The target is a cupin type-2 domain-containing protein from Haloferax sulfurifontis.

Target sequence: MVEHAALADLPPVMHASVFETDRPKTVRLRLEAGDEVPAHSHPGFDIVFHVVDGRMELTLDGETHEVAAGELMRFGGDRDISPRAPVDCSAVLVFAPTADD

Starting nanobody, numbered sequentially along its chain: QVQLQESGGGLVQAGGSLRLSCAASGSDIVIFSADWDRQAPGKQRELVATISSGGSTKYADSVKGRFTISRDNAKNTVYLQMNSLKPEDTAVYYCNAKIIDRFFELADYWGQGTQVTVSS

This is the structural model for those sequences.
């Protein structure tokens, strides 16, 4: 099955599933200025984190990275991640299951 | 699976203090924001205090200067410090929280409540 979505059609809430499929799970995260998600992990996944509007500060295991609109980061889900919104912002996240070794 | 558990209620004399705790349990979850509400017998449920994801707080006028909401993100716990308690503070206190799972999905949870009784 092929799915097609426009980010502009997603509801203006914090979490929106972009597609119905969970393989890969694709999420639009929307944060308002001042929001902070406490550190937590995403076992079993590698994460592509694509900021599409504004900017976010991503803290990974205590180290902070600024990610502006148009920029991406990729990291393992075994890390603790804490996104913080210095301004209103949004990102698209792809949760890719880790490959079998 | 995800549960909120309040604790710290009890009987206290007027002028005394109590500290309520609200702990979230579950795998790979965190508290985004939280509220404390209270309900006295025969009265409507009342918002007491809020704490945002960024740590900003707000209070009902009836408790300003006496109650303090705080959070410990490492313990997934929210607190309500209640000082200078009055008989009018007698109520069941409820913790409400927006909790985020490992995919950033947000859901609302309520605790069962803890009784606070302030005697004169």
């Amino acid at each position: 099955m092929v799915e097609h979505a426009a980010l502009a059609d997603l509801p203006p809430v914090m979490h929106a599933s972009v597609f119905e499929t969970d393989r890969p799970k694709t999420v639009r995260l929307r944060l308002e200025a001042g929001d902070e998600v406490p550190a937590h992990s995403h076992p079993g996944f590698d994460i592509v984190f694509h900021v599409v509007d504004g900017r976010m500060e991503l803290t990974l295991d205590g180290e902070t990275h600024e990610v502006a609109a148009g920029e991406l980061m990729r990291f393992g889900g075994d890390r603790d991640i804490s996104p913080r919104a210095p301004v209103d912002c949004s990102a698209v996240l792809v949760f890719a299951p880790t490959a079998d070794d | 699976q995800v549960q909120l558990q309040e604790s710290g209620g009890g009987l206290v004399q007027a002028g005394g203090s109590l500290r309520l705790s609200c702990a979230a349990s579950g795998s790979d979850i965190v508290i985004f924001s939280a509220d404390w509400d209270r309900q006295a017998p025969g009265k409507q449920r009342e918002l007491v205090a809020t704490i945002s994801s960024g740590g900003s707080t707000k209070y009902a006028d009836s408790v300003k200067g006496r109650f303090t909401i705080s959070r410990d993100n490492a313990k997934n716990t929210v607190y309500l410090q209640m000082n200078s308690l009055k008989p009018e503070d007698t109520a069941v206190y409820y913790c409400n929280a927006k909790i985020i799972d490992r995919f950033f999905e947000l859901a609302d949870y309520w605790g069962q409540g803890t009784q606070v009784t302030v005697s004169s």

All structures and binding effects described here were predicted, not measured.

## Mutant 1

With V30Y, I31W, F103N and F104D, the nanobody was predicted to bind far more weakly, and no reliable pose emerged. In its CDR3 loop, F103 had rested against target K25, F45 and F95, while F104 filled a largely hydrophobic pocket including target L29, V37 and L93. Polar replacements probably suited these surfaces poorly, though no mutation was tested alone. The starting design remained the template, the best so far and the basis for the next mutant.

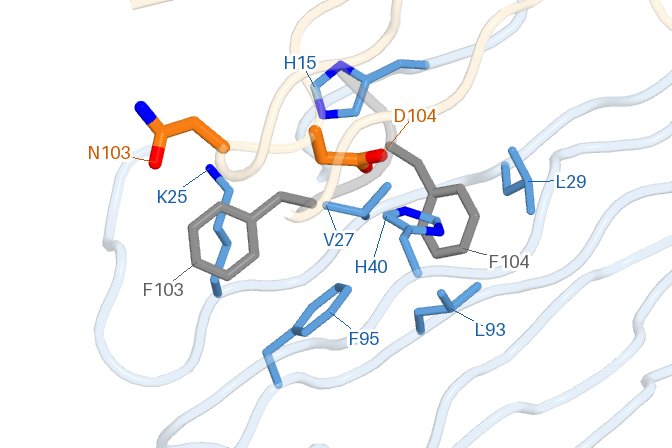
F103N and F104D laid onto the template's pose near target K25, L29 and F95, with old side chains gray, new ones orange and target residues blue. Dashes in these pictures mark polar contacts in a single prediction; the text goes by what most predictions agree on, which may be fewer bonds.

## Mutant 2

Predicted affinity fell sharply with D28N and S53L, leaving the binding geometry uncertain. In CDR2, S53 had hydrogen-bonded to target D35 and the backbone of E36. A leucine side chain cannot make such bonds, which may explain the loss.

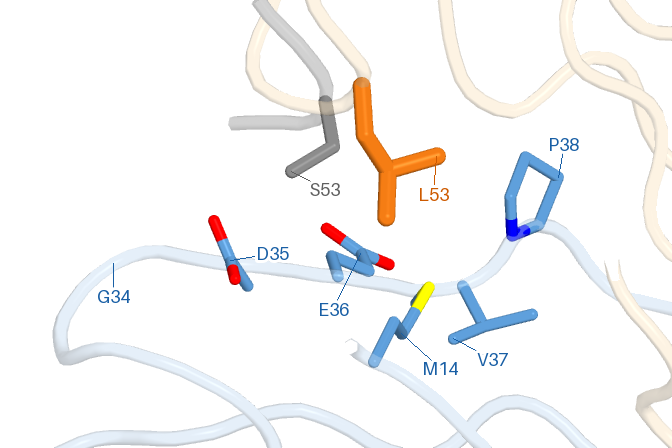
S53L beside target D35 and E36.

## Mutant 3

Pairing D28N with I100V was predicted to boost binding. In CDR1, N28 kept the aspartate's contact with target P43 and gained hydrogen bonds to S41, including its backbone. The smaller V100 still met target M14 and V37. The neutral amide's new bonds may have helped, but either mutation could have contributed. This became the template.

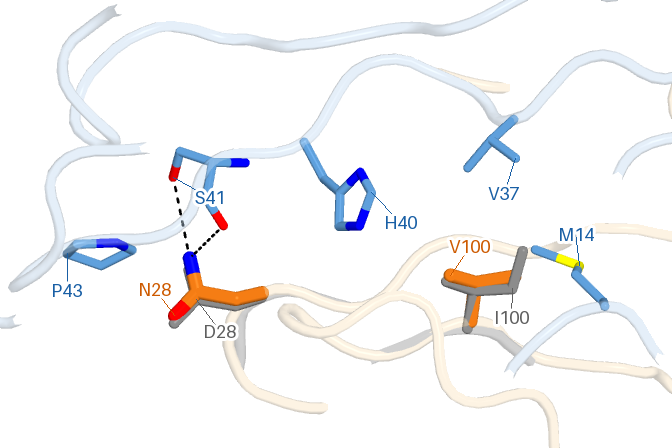
D28N and I100V with target S41, P43, M14 and V37.

## Mutant 4

The V30Y and L106V mutant was predicted to bind worse. Binder position 30 still touched target P38 and H40, and position 106 still touched target M14. However, binder N28 lost its hold on target S41 and P43, perhaps because the bulky tyrosine shifted CDR1.

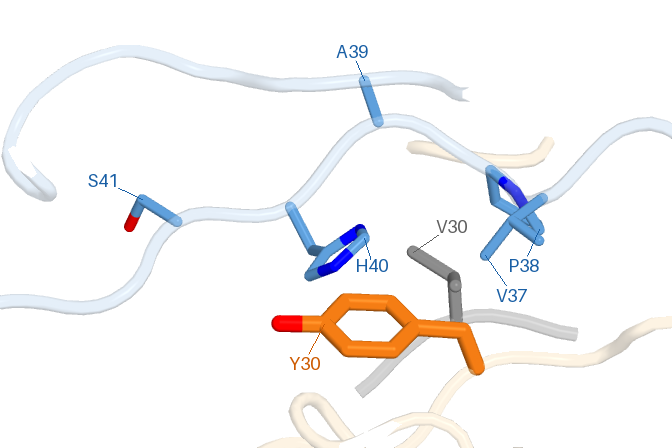
V30Y near target P38, H40 and S41.

## Mutant 5

Combining V30I, S53G, F103M and L106R greatly decreased predicted affinity and gave no dependable pose. Glycine removed the hydroxyl facing target D35, and methionine replaced the ring beside target F45 and F95. Both were plausible costs, inseparable from the other changes.

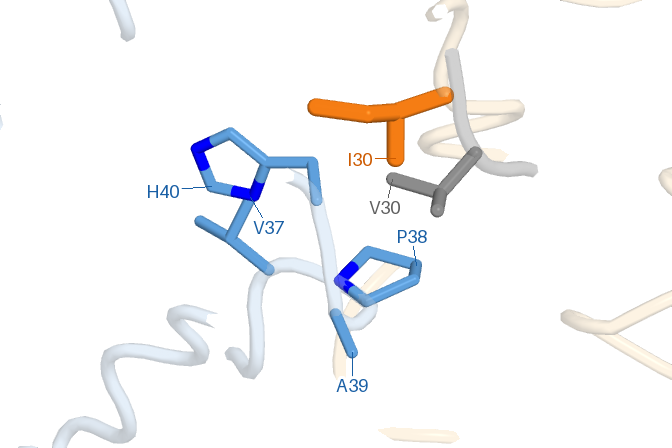
V30I beside target P38 and H40.

## Mutant 6

N28Q and I31W were predicted to diminish binding severely. The longer Q28 only grazed target H40 and S41, losing the S41 hydrogen bonds and P43 contact. W31, like isoleucine, hardly reached target P38. Elsewhere, binder N73 and V100 lost contact with target P38 and M14, respectively, and binder D101 lost its backbone hydrogen bond to target H40, suggesting a wider shift.

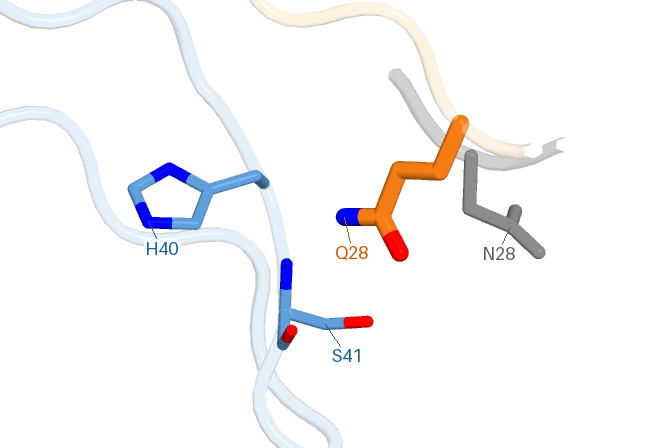
N28Q near target H40 and S41, with the old binder laid onto the new pose.

## Mutant 7

With G54N and F104H, predicted affinity fell steeply, and the nanobody could not be placed with confidence. G54 had only skimmed target G34 and E36. Histidine kept a ring at binder position 104, but a smaller, more polar one, probably a poor partner for target L29, V37 and L93.

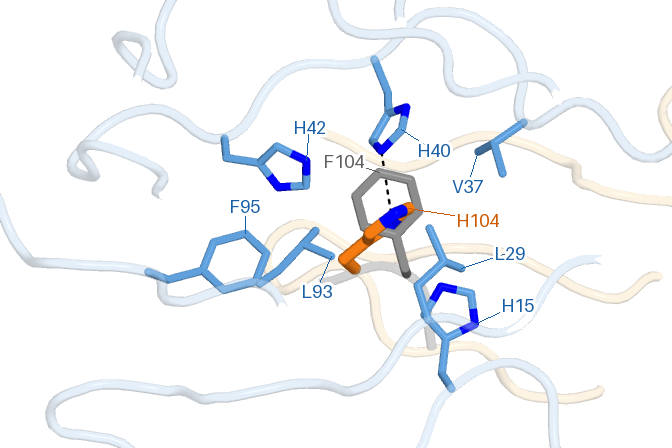
F104H among target L29, V37, H40 and L93.

## Mutant 8

The nanobody carrying F104Y and A107T was predicted to bind more tightly. Y104 kept the phenylalanine's pocket contacts, reached target M14 and hydrogen-bonded to target H40. Binder position 107 made no lasting contact before or after, so tyrosine, a ring with an added hydroxyl, was the likelier contributor.

The gain came despite binder N28 losing its bonds to target S41 and binder V30 parting from target H40. Both mutations joined the template.

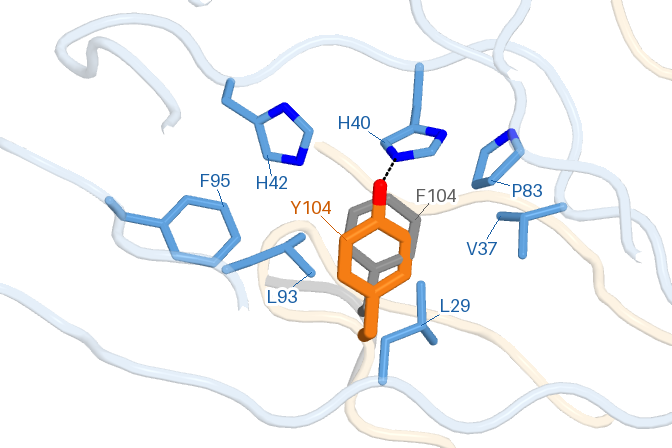
F104Y surrounded by target L29, H40, H42, P83 and F95.

## Mutant 9

I31S with G54R was predicted to bind far worse, with no trustworthy pose. The original residues had only brushed the target, I31 at P38 and G54 at G34 and E36, so lost contacts explain little. CDR2 may have needed glycine's small size or flexibility.

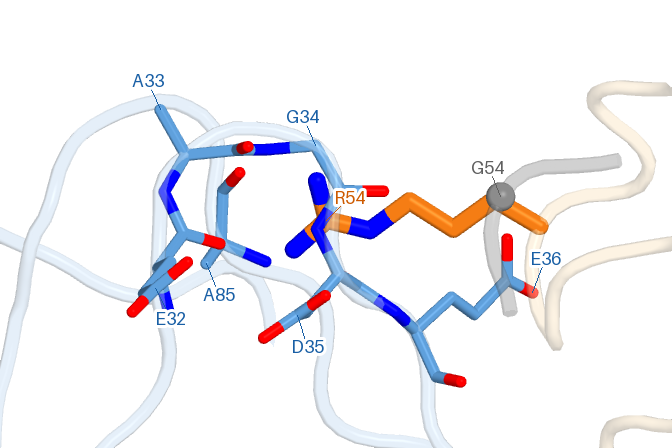
G54R laid onto the template's pose near target G34, D35 and E36.

## Mutant 10

Predicted affinity decreased greatly with V30I, F32Y, S53L and E105L, and the pose was unresolved. Binder F32 had lain against target M14, D35 and V37, where an extra hydroxyl might not fit. Losing S53's hydrogen bonds was another possible cause, as every mutant replacing that serine fared badly.

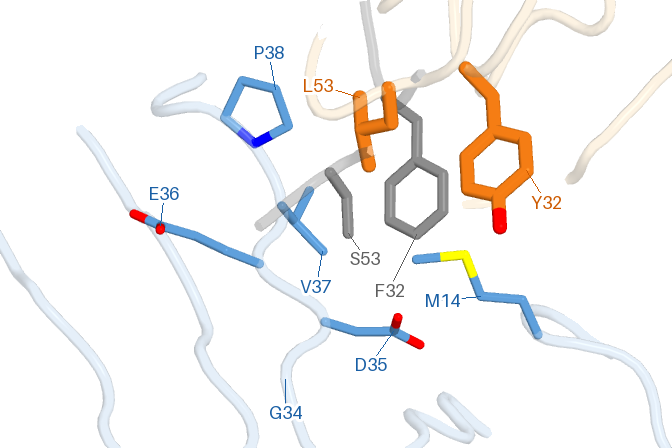
S53L and F32Y near target M14, D35, E36 and V37.

## Mutant 11

The R102S and E105G mutant was predicted to bind much more weakly. S102 retained the backbone hydrogen bond to target H42, but G105 kept little of the glutamate's contact with target H15. That loss, or a CDR3 loosened by glycine, could have been responsible.

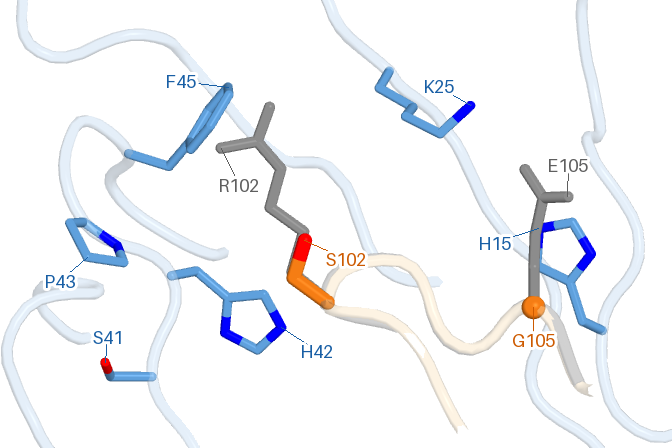
R102S and E105G with target H15, H42 and P43.

## Mutant 12

Introducing V100W and F103W was predicted to diminish binding drastically, and no convincing complex formed in the model. V100 had sat against target M14, and F103 against target K25, F45 and F95. Tryptophan is also hydrophobic, but may have been too large at either site.

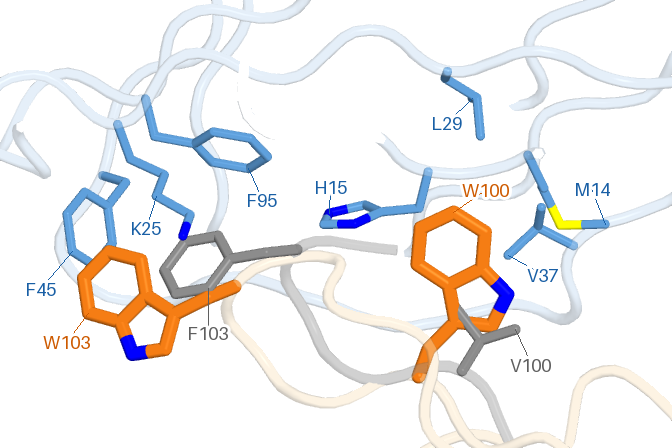
V100W and F103W near target M14, K25, F45 and F95.

## Mutant 13

After V30Y and Y104R, predicted affinity fell a long way, and the pose was uncertain. Arginine probably fitted the target's largely hydrophobic pocket poorly, offering a charge where there had been a ring. V30Y, also present in an earlier unfavorable mutant, may have added to the loss.

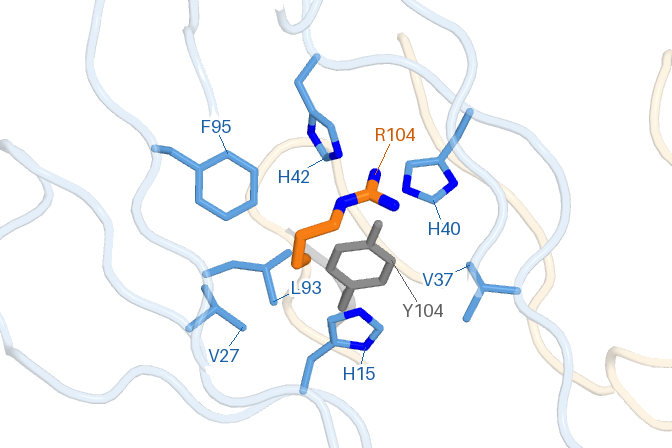
Y104R among target V37, H40, L93 and F95.

## Mutant 14

With I31Y and E105D, the nanobody was predicted to bind much worse. Position 31 still made only glancing contact with target P38, and the shorter D105 still lay against target H15. The contacts did not explain this drop.

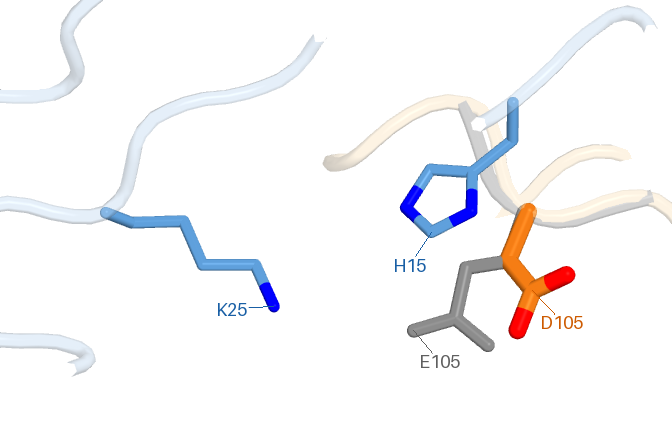
E105D beside target H15 and K25.

## Mutant 15

Predicted affinity rose with K58N, R102Q, L106K and D108E. Q102 preserved the backbone hydrogen bond to target H42, and K106 met target M14 as leucine had, presumably through its hydrocarbon stem. Binder positions 58 and 108 had no persistent target contact in either version. No new contact accounted for the gain, and all four mutations entered the template together.

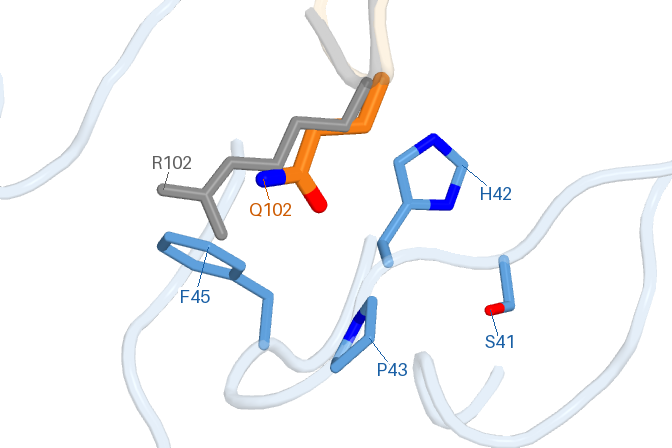
R102Q near target S41, H42 and P43.

## Mutant 16

N28Q, F32L, G54P and F103N together sharply decreased predicted affinity, leaving no credible pose. The binder lost the rings that had faced target M14 and V37 (F32) and target F45 and F95 (F103), while proline may have strained CDR2. The individual effects could not be separated.

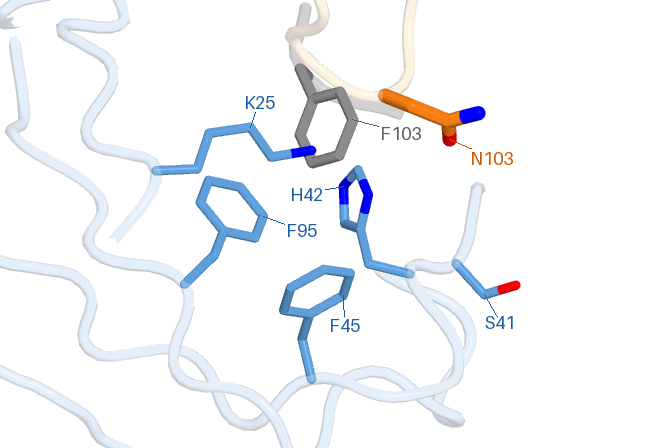
F103N beside target K25, F45 and F95.

## What the predictions favor

Mutant 15 was the best design overall, predicted to bind far more tightly than the starting nanobody. It carried D28N, K58N, I100V, R102Q, F104Y, L106K, A107T and D108E.

Final sequence: QVQLQESGGGLVQAGGSLRLSCAASGSNIVIFSADWDRQAPGKQRELVATISSGGSTNYADSVKGRFTISRDNAKNTVYLQMNSLKPEDTAVYYCNAKIVDQFYEKTEYWGQGTQVTVSS

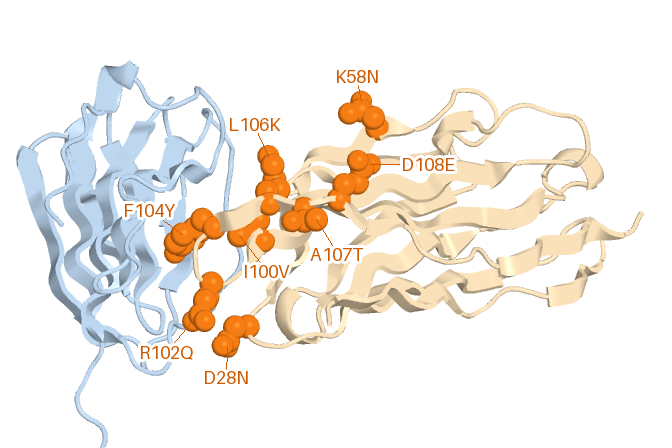
The final complex, with the target pale blue, the binder pale orange and side chains that differ from the start as orange spheres.

Because mutations always came in groups, preferences at single positions are inferences. The predictions favor an aromatic core in CDR3: tyrosine at 104, filling the hydrophobic pocket and bonding to target H40, and phenylalanine at 103 against target F45 and F95.

Around that core, they favor binder F32 and V100 against target M14, the S53 hydroxyl facing target D35 and E36, and E105 beside target H15. Compact N28 and V30 appear to suit target P43 and P38, while binder positions 102 and 106 accepted glutamine and lysine.

The changes to avoid are charged or small polar residues in place of the CDR3 rings, large aromatics at binder positions 30, 31 and 100, replacement of S53 or G54, and shortening of E105.